# Mutations in a minibinder against 3-dehydroquinate dehydratase

A phenylalanine in a loop, just past the end of a β-strand, marked this site on bacterial 3-dehydroquinate dehydratase. A 94-residue minibinder lay along that strand and reached across to the neighbouring helix. All structures and changes in binding described here were computed, not measured.

Target sequence: MNDLNSSSILLLNGPNLNLLGEREPLIYGTKTLVELEKSLTIRAKGLGYRLITKQSNSEGCLIDLIQRFRHGTDQSAAGIIINPAAYTHTSVAIRDALIAAKLPSIEVHISQLAKRESFRQKSLISDVVLGTVSGFGLYGYELALLALVNHLEDV

Starting binder: GKVRTITIPFVTRSGREYRVVVNYRKTKKGIYLVSLRIIDKNGNVLGKLILNKPKKVKPNSTSSVKNPVSEEPDIFLKFIEALREALKRAAASN

The two are predicted to dock like this:
């Protein structure tokens, strides 16, 4: 049983995701990151969770945020939704931060752009999280939220 | 338990055909989701959710999106409806 009134979910977006709605709208659509975060916050609230949204281009800042909300602290989140963007393919450090945080996590990717370049097809994150959502555009975040909440409410 | 598969077709308002493919395990304790995919009529995977550890699922909580004007919201709504149907059928299977 969860205490839904006190539970938070951390949404992390990695590099360049602050440009959503401006770049490649035929691929990513026209909704901005702020609009996405706002709509997902409303969705999370309807499920009983407070959504904490953060975006950074800095690997170190993402790591610090994961540590800040890790299991076992006064600020612990109940779980993490993370789109690590390019750090998906390069960051052992973010991978290790997620392991150390000991929070259930869902990895999200907006598009299948990884199909364009072979180096984008491998994730350093996918084997340390509960699951991965890709290819649903921005609705992938909503699917990830539902999957995470389902996990958190499993008896 | 062995992984089972249920496939549910759906059609958007514009007439585009897709299917949801759900892989799951059924145990005495319930239905455990392994993966799901949305696939178009030509076999292209448009999106997927892959779980590293099968996860028990309940019948969907209904998280309605408003009826869409564009194709993407309609596809997502129809996908959620199809997923709910697949989980219902999985729960009813022997």
């Amino acid at each position: 049983m969860n205490d839904l009134n006190s539970s938070s979910i951390l949404l992390l977006n990695g590099p360049n995701l602050n440009l959503l709605g401006e770049r490649e709208p035929l691929i990513y659509g026209t909704k901005t990151l702020v609009e996405l975060e706002k709509s997902l916050t409303i969705r999370a609230k309807g499920l009983g969770y407070r959504l904490i949204t953060k975006q950074s281009n800095s690997e170190g800042c993402l790591i610090d945020l994961i540590q800040r909300f890790r299991h076992g602290t006064d600020q612990s989140a109940a779980g993490i939704i993370i789109n690590p963007a390019a750090y998906t393919h390069t960051s052992v450090a973010i991978r290790d931060a997620l392991i150390a945080a000991k929070l259930p996590s869902i990895e999200v990717h907006i598009s299948q752009l990884a199909k364009r370049e072979s180096f984008r097809q491998k994730s350093l994150i996918s084997d340390v999280v509960l699951g991965t959502v890709s290819g649903f555009g921005l609705y992938g975040y909503e699917l990830a939220l539902l999957a995470l909440v389902n996990h958190l409410e499993d008896v | 338990g062995k992984v089972r598969t249920i496939t549910i077709p759906f059609v958007t308002r514009s007439g585009r055909e897709y299917r949801v493919v759900v892989n799951y395990r059924k145990t005495k304790k319930g239905i455990y989701l392994v993966s799901l995919r949305i696939i178009d009529k030509n076999g292209n995977v448009l999106g997927k959710l892959i779980l590293n550890k099968p996860k028990k699922v309940k019948p969907n909580s209904t998280s309605s999106v408003k009826n869409p004007v564009s194709e993407e919201p309609d596809i997502f709504l129809k996908f959620i409806e199809a997923l709910r149907e697949a989980l219902k059928r999985a729960a009813a299977s022997n």

In the starting model, the binder's fourth strand paired with the target through backbone hydrogen bonds, Lys48 to target Ser134 and Ile50 to target Thr132. Binder Asn52 bonded to the backbone of target Ser126, Val129 and Leu130, while binder Ile38 and Phe79 rested against target Phe136. Each mutant was compared with the baseline, the best design up to that point.

## G47S

According to the prediction, the G47S mutant bound the target worse than the starting design. Gly47, in the binder's fourth strand, grazed target Gln112, Ser134, Gly135 and Phe136. With serine, the binder could not be placed reliably. There may have been little room for a side chain, and glycine was kept.

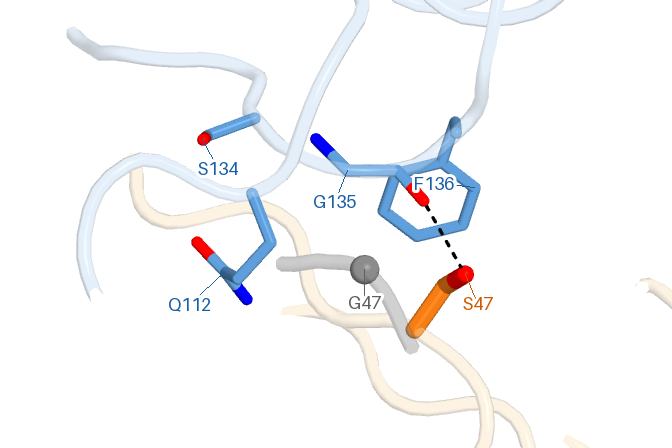
G47S, with the old residue in gray, the new one in orange, and target Gln112, Ser134, Gly135 and Phe136 in blue. These views use one predicted model apiece and draw its polar contacts as dashes; the discussion ignores those that don't recur across predictions.

## K55V

The K55V mutant gained a great deal of predicted affinity. Lys55, in a binder loop, had made a hydrogen bond to target His151 and a salt bridge to Asp154. Valine gave up both and settled against target Leu130, Ala147, Asn150 and His151. Meanwhile binder Tyr32 and Lys56 picked up target Asp154, and binder Val65 met target Glu142.

A compact hydrophobic side chain probably suited this partly nonpolar patch better than a flexible, charged one. K55V became the baseline.

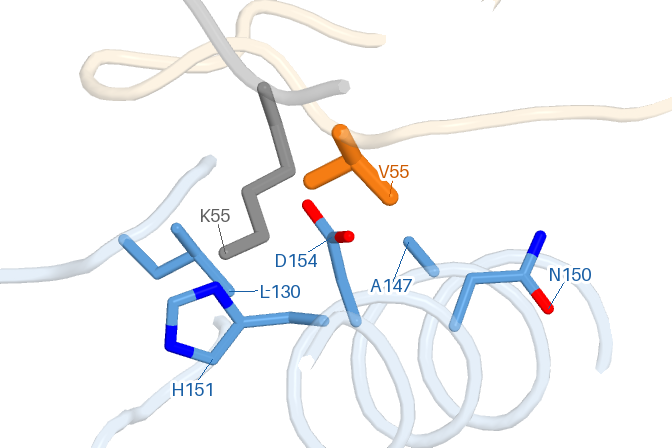
K55V beside target Leu130, Ala147, Asn150, His151 and Asp154.

## L49Y+F76I

The L49Y+F76I change seemed to hurt modelled binding badly. Leu49, on the binder's pairing strand, had leaned on target Val133, and Phe76, in the binder's helix, on target Phe136. The mutant gave no trustworthy complex. Tyrosine may have crowded the strand, or isoleucine may have lost useful aromatic packing, but the two could not be separated. Neither was kept.

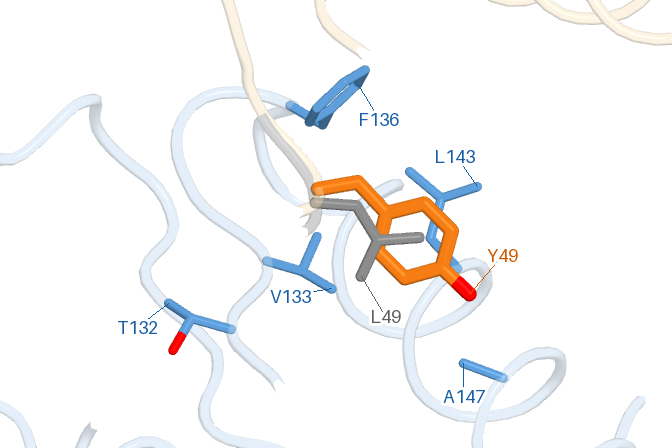
L49Y among target Thr132, Val133, Phe136, Leu143 and Ala147.

## K48Q

What K48Q did, basically, was leave predicted binding as it was. Glutamine made the same backbone hydrogen bond to target Ser134 as lysine. Strand pairing uses main-chain atoms, which likely explained the indifference. The baseline was unchanged.

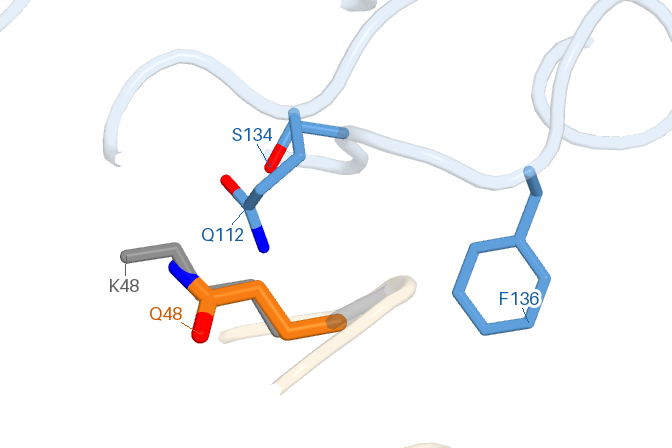
K48Q near target Gln112, Ser134 and Phe136.

## K53Y

With K53Y, computed binding stayed put. Both lysine and tyrosine lay against target Leu130 from this binder loop, so the ring apparently offered little that lysine's aliphatic stem did not. Lys53 remained.

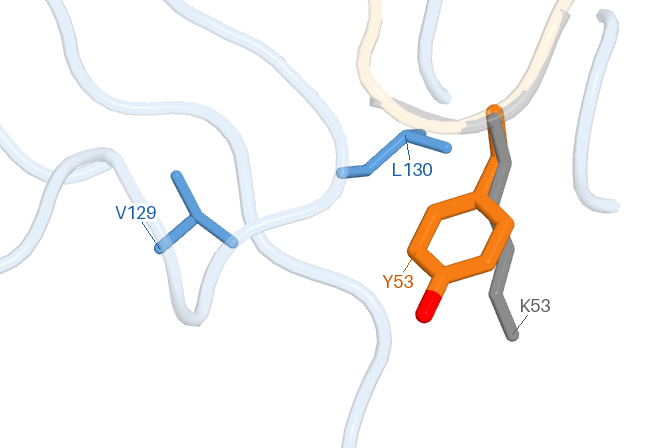
K53Y next to target Val129 and Leu130.

## L51F

The prediction had the L51F mutant binding worse than the baseline. Leu51, at the end of the binder's pairing strand, lightly touched target Ile106, Leu130, Gly131 and Ala147. Phenylalanine pressed more fully on the last three, so closer contact brought no benefit. A rigid ring may have been awkward to fit beside the paired strands, and leucine stayed.

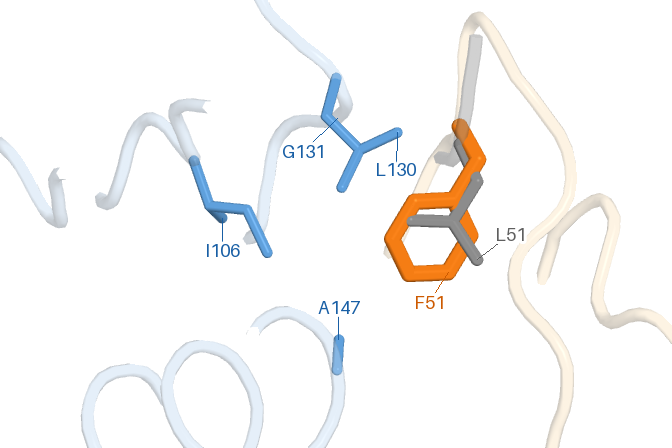
L51F with target Ile106, Leu130, Gly131 and Ala147.

## Y32I

The Y32I mutant lost a great deal of predicted affinity. Tyr32, on the binder's third strand, had rested on target Asp154 and hydrogen-bonded to it, whereas isoleucine made no lasting contact. Binder Val55 and Val65 also let go of target Ala147 and Glu142, and the backbone of binder Lys56 lost its bond to target Asn150. Tyrosine's reach and hydroxyl probably steadied this end of the interface, and it was retained.

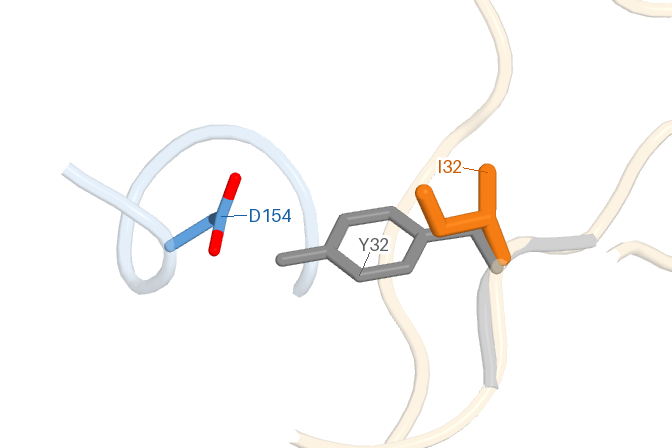
Y32I and target Asp154.

## V69Q

The V69Q change seemed to do nothing to modelled binding. Val69, in a binder loop, had touched target Gly29, while glutamine found no stable partner, and binder Val65 slipped off target Glu142. Those contacts apparently counted for little. The baseline kept valine.

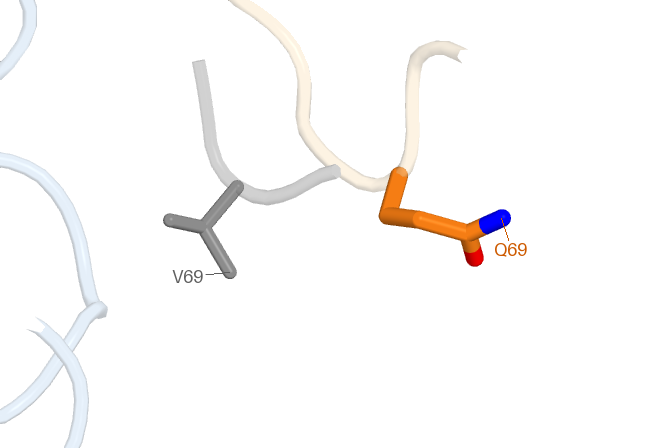
V69Q, with the old binder laid onto the new pose and no target residue near enough to draw.

## L51F+F79N

What L51F+F79N did was sharply reduce predicted binding. Binder Leu51 had skimmed the patch around target Leu130, and Phe79, in the binder's helix, had nestled against target Phe136 and Tyr139. No reliable bound arrangement emerged for the mutant. Since L51F alone had cost less, the further damage likely came from putting a small polar amide into an aromatic cluster. Both mutations were dropped.

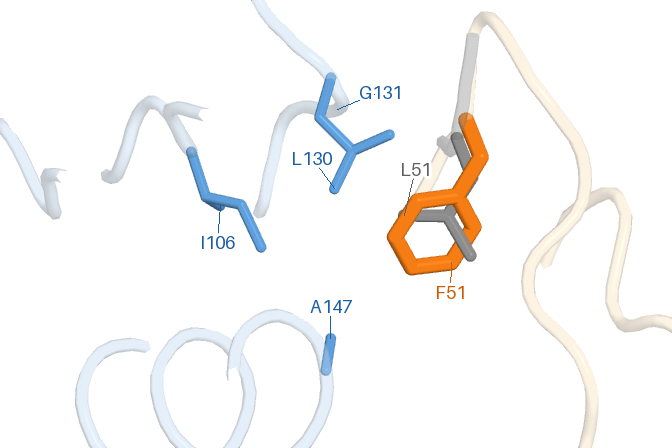
L51F in the double mutant, with target Ile106, Leu130, Gly131 and Ala147.

## P73A

According to the prediction, the P73A mutant bound better than the baseline. Pro73, in the binder's helix, had no persistent target contact in that baseline, and alanine only brushed target Tyr139. Elsewhere, binder Glu72 came to rest on the same tyrosine and binder Ser64 gained a hydrogen bond to target Glu142. Binder Val55, Lys56 and Val65 lost their respective contacts with target Ala147, Asn150 and Glu142.

Removing proline's backbone constraint may have let the helix and the preceding loop settle more comfortably. P73A was carried forward.

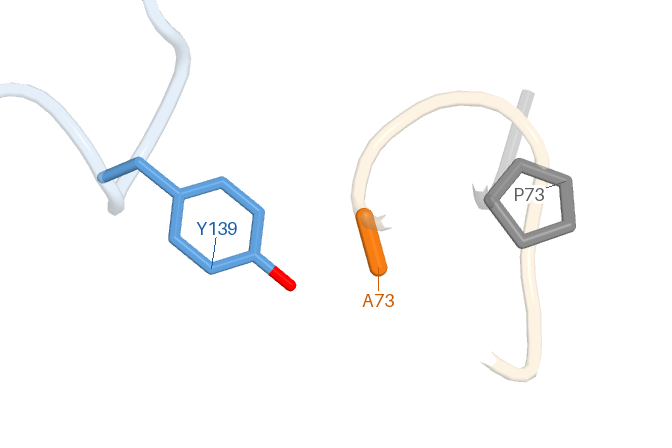
P73A beside target Tyr139.

## V57L

The V57L mutant kept its predicted affinity. Valine and leucine alike just reached target Asn150 from the binder loop, so the extra carbon apparently found nothing to fill. Val57 stayed.

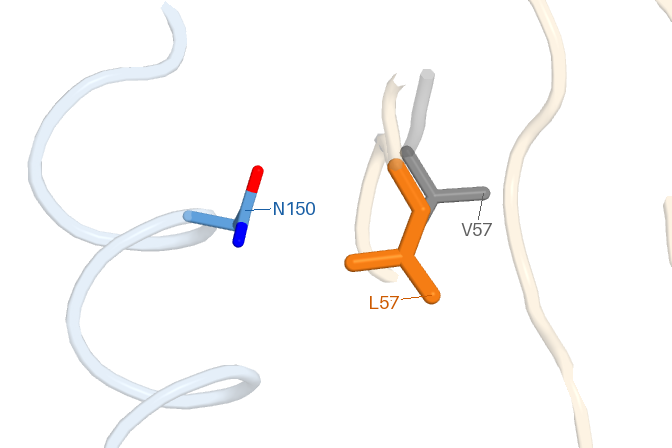
V57L near target Asn150.

## I50H

The I50H change seemed to make no difference to computed binding. Histidine preserved isoleucine's backbone hydrogen bond to target Thr132, suggesting that this strand position contributed mainly through its main chain. Ile50 was left in place.

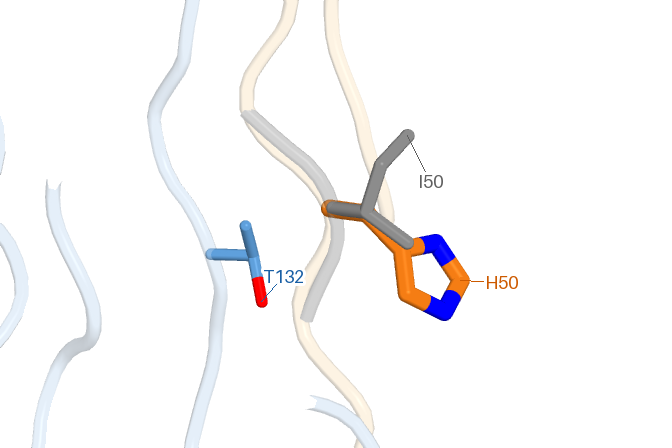
I50H with target Thr132.

## L51M

L51M basically left modelled binding as it was. Methionine sat more firmly on target Ile106, Leu130 and Gly131 than leucine had. The backbones of binder Lys53 and Lys56 gained bonds to target Leu130 and Asn150, but binder Val55 lost touch with Leu130. A flexible chain perhaps adapted where phenylalanine could not. The baseline retained leucine.

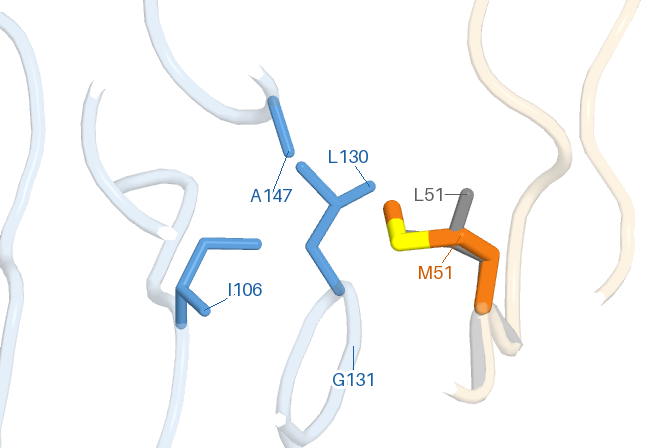
L51M among target Ile106, Leu130, Gly131 and Ala147.

## K48Q+S61V

With K48Q+S61V, predicted binding went up. Binder Gln48 kept the backbone bond to target Ser134. In a binder loop, Ser61 had made no regular contact, and valine now grazed target Leu146. Binder Leu36 and Leu46 lost contacts with target Phe136 and Gln112.

K48Q alone had been neutral on an earlier baseline, which pointed to S61V or the combination, although so light a hydrophobic touch hardly explained the gain. Both mutations entered the baseline.

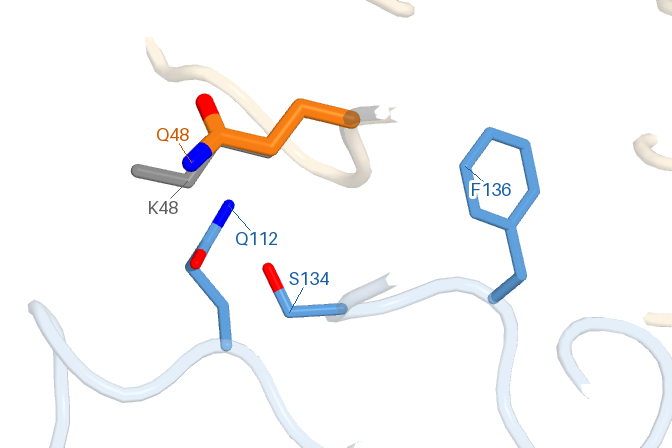
K48Q in the double mutant, with target Gln112, Ser134 and Phe136.

## Q48L+S63R

The Q48L+S63R mutant was predicted to bind worse than the baseline. Binder Leu48 still paired with target Ser134. Binder Ser63 had brushed target Glu142, whereas arginine brought a positive charge close to target Arg43. Its loop neighbours Thr62 and Ser64 lost their backbone bonds to target Arg43 and Glu142. Binder Phe76 replaced Leu49 against target Leu143, and binder Lys53 met target Leu130.

Charge repulsion was a plausible cause, though neither mutation was tested alone. Neither was kept.

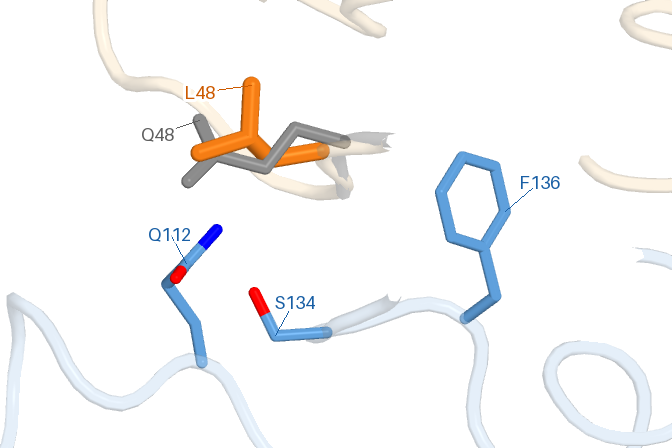
Q48L near target Gln112, Ser134 and Phe136.

## I50E

The I50E mutant held on to its computed affinity. Glutamate, like isoleucine and histidine, made the backbone bond to target Thr132, reinforcing the inference that the side chain mattered little. The baseline did not change.

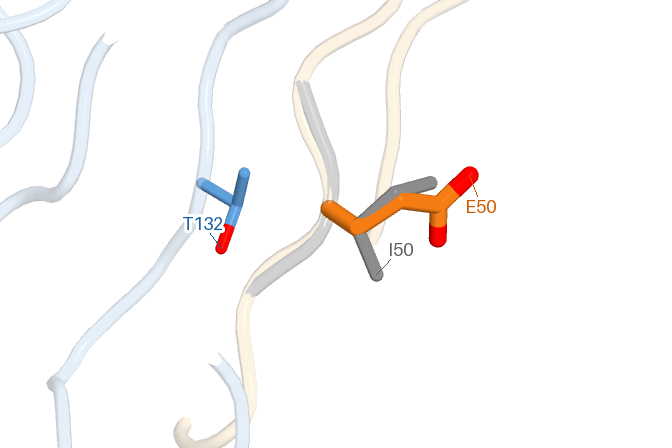
I50E with target Thr132.

## V55I

The V55I change seemed to do nothing to predicted binding. Isoleucine kept valine's contacts with target Leu130 and His151 and traded Asn150 for Ala147. Binder Lys53 gained target Leu130, while binder Leu49 lost target Leu143. Either branched hydrophobic residue apparently suited the patch, and valine stayed.

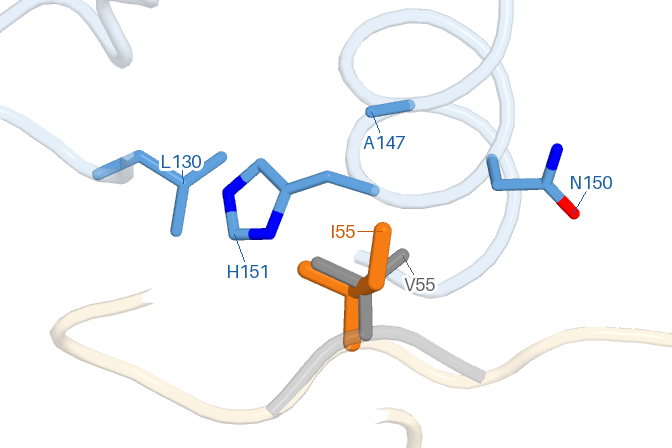
V55I beside target Leu130, Ala147, Asn150 and His151.

## K48Q+K55V+S61V+P73A

The best design overall carried these four mutations. It was predicted to bind far better than the start, with a confidently modelled interface.

Final binder: GKVRTITIPFVTRSGREYRVVVNYRKTKKGIYLVSLRIIDKNGNVLGQLILNKPVKVKPNVTSSVKNPVSEEADIFLKFIEALREALKRAAASN

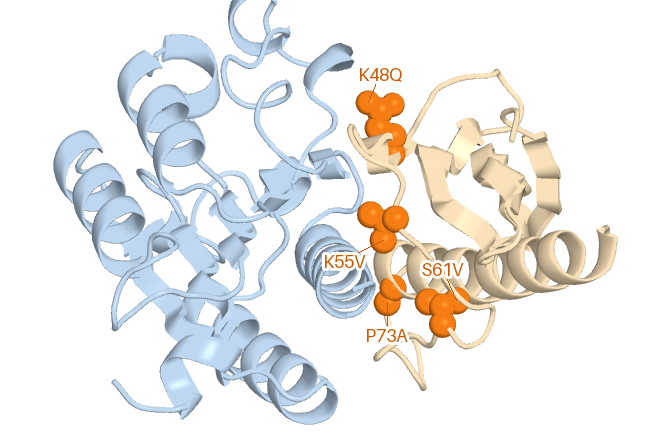
The whole final complex, with the target in pale blue, the binder in pale orange and the side chains that differ from the start as orange spheres.

The predictions favored a binder whose strand paired with target Thr132 and Ser134, followed by binder Asn52 gripping the target loop's backbone. The pairing positions were tolerant: binder position 48 took lysine or glutamine, and 50 took isoleucine, histidine or glutamate. Their neighbours were choosier, with glycine preferred over serine at 47, and leucine or methionine over phenylalanine at 51.

Beside the strand, the models favored hydrophobic cover for target Val133, Phe136, Tyr139 and Leu143, supplied by binder Ile38, Leu49, Phe76 and Phe79, with alanine rather than proline at 73. Toward the end of the target helix, they favored valine or isoleucine at binder position 55, against target Leu130 and His151, and tyrosine at binder position 32, although its bond to target Asp154 was not among the final contacts. Valine at binder position 61 may also have helped.

The predictions argued against isoleucine at binder position 32. Less directly, since these came from double mutants, they also disfavored a small polar residue at 79, the L49Y+F76I combination, and a positive charge near target Arg43.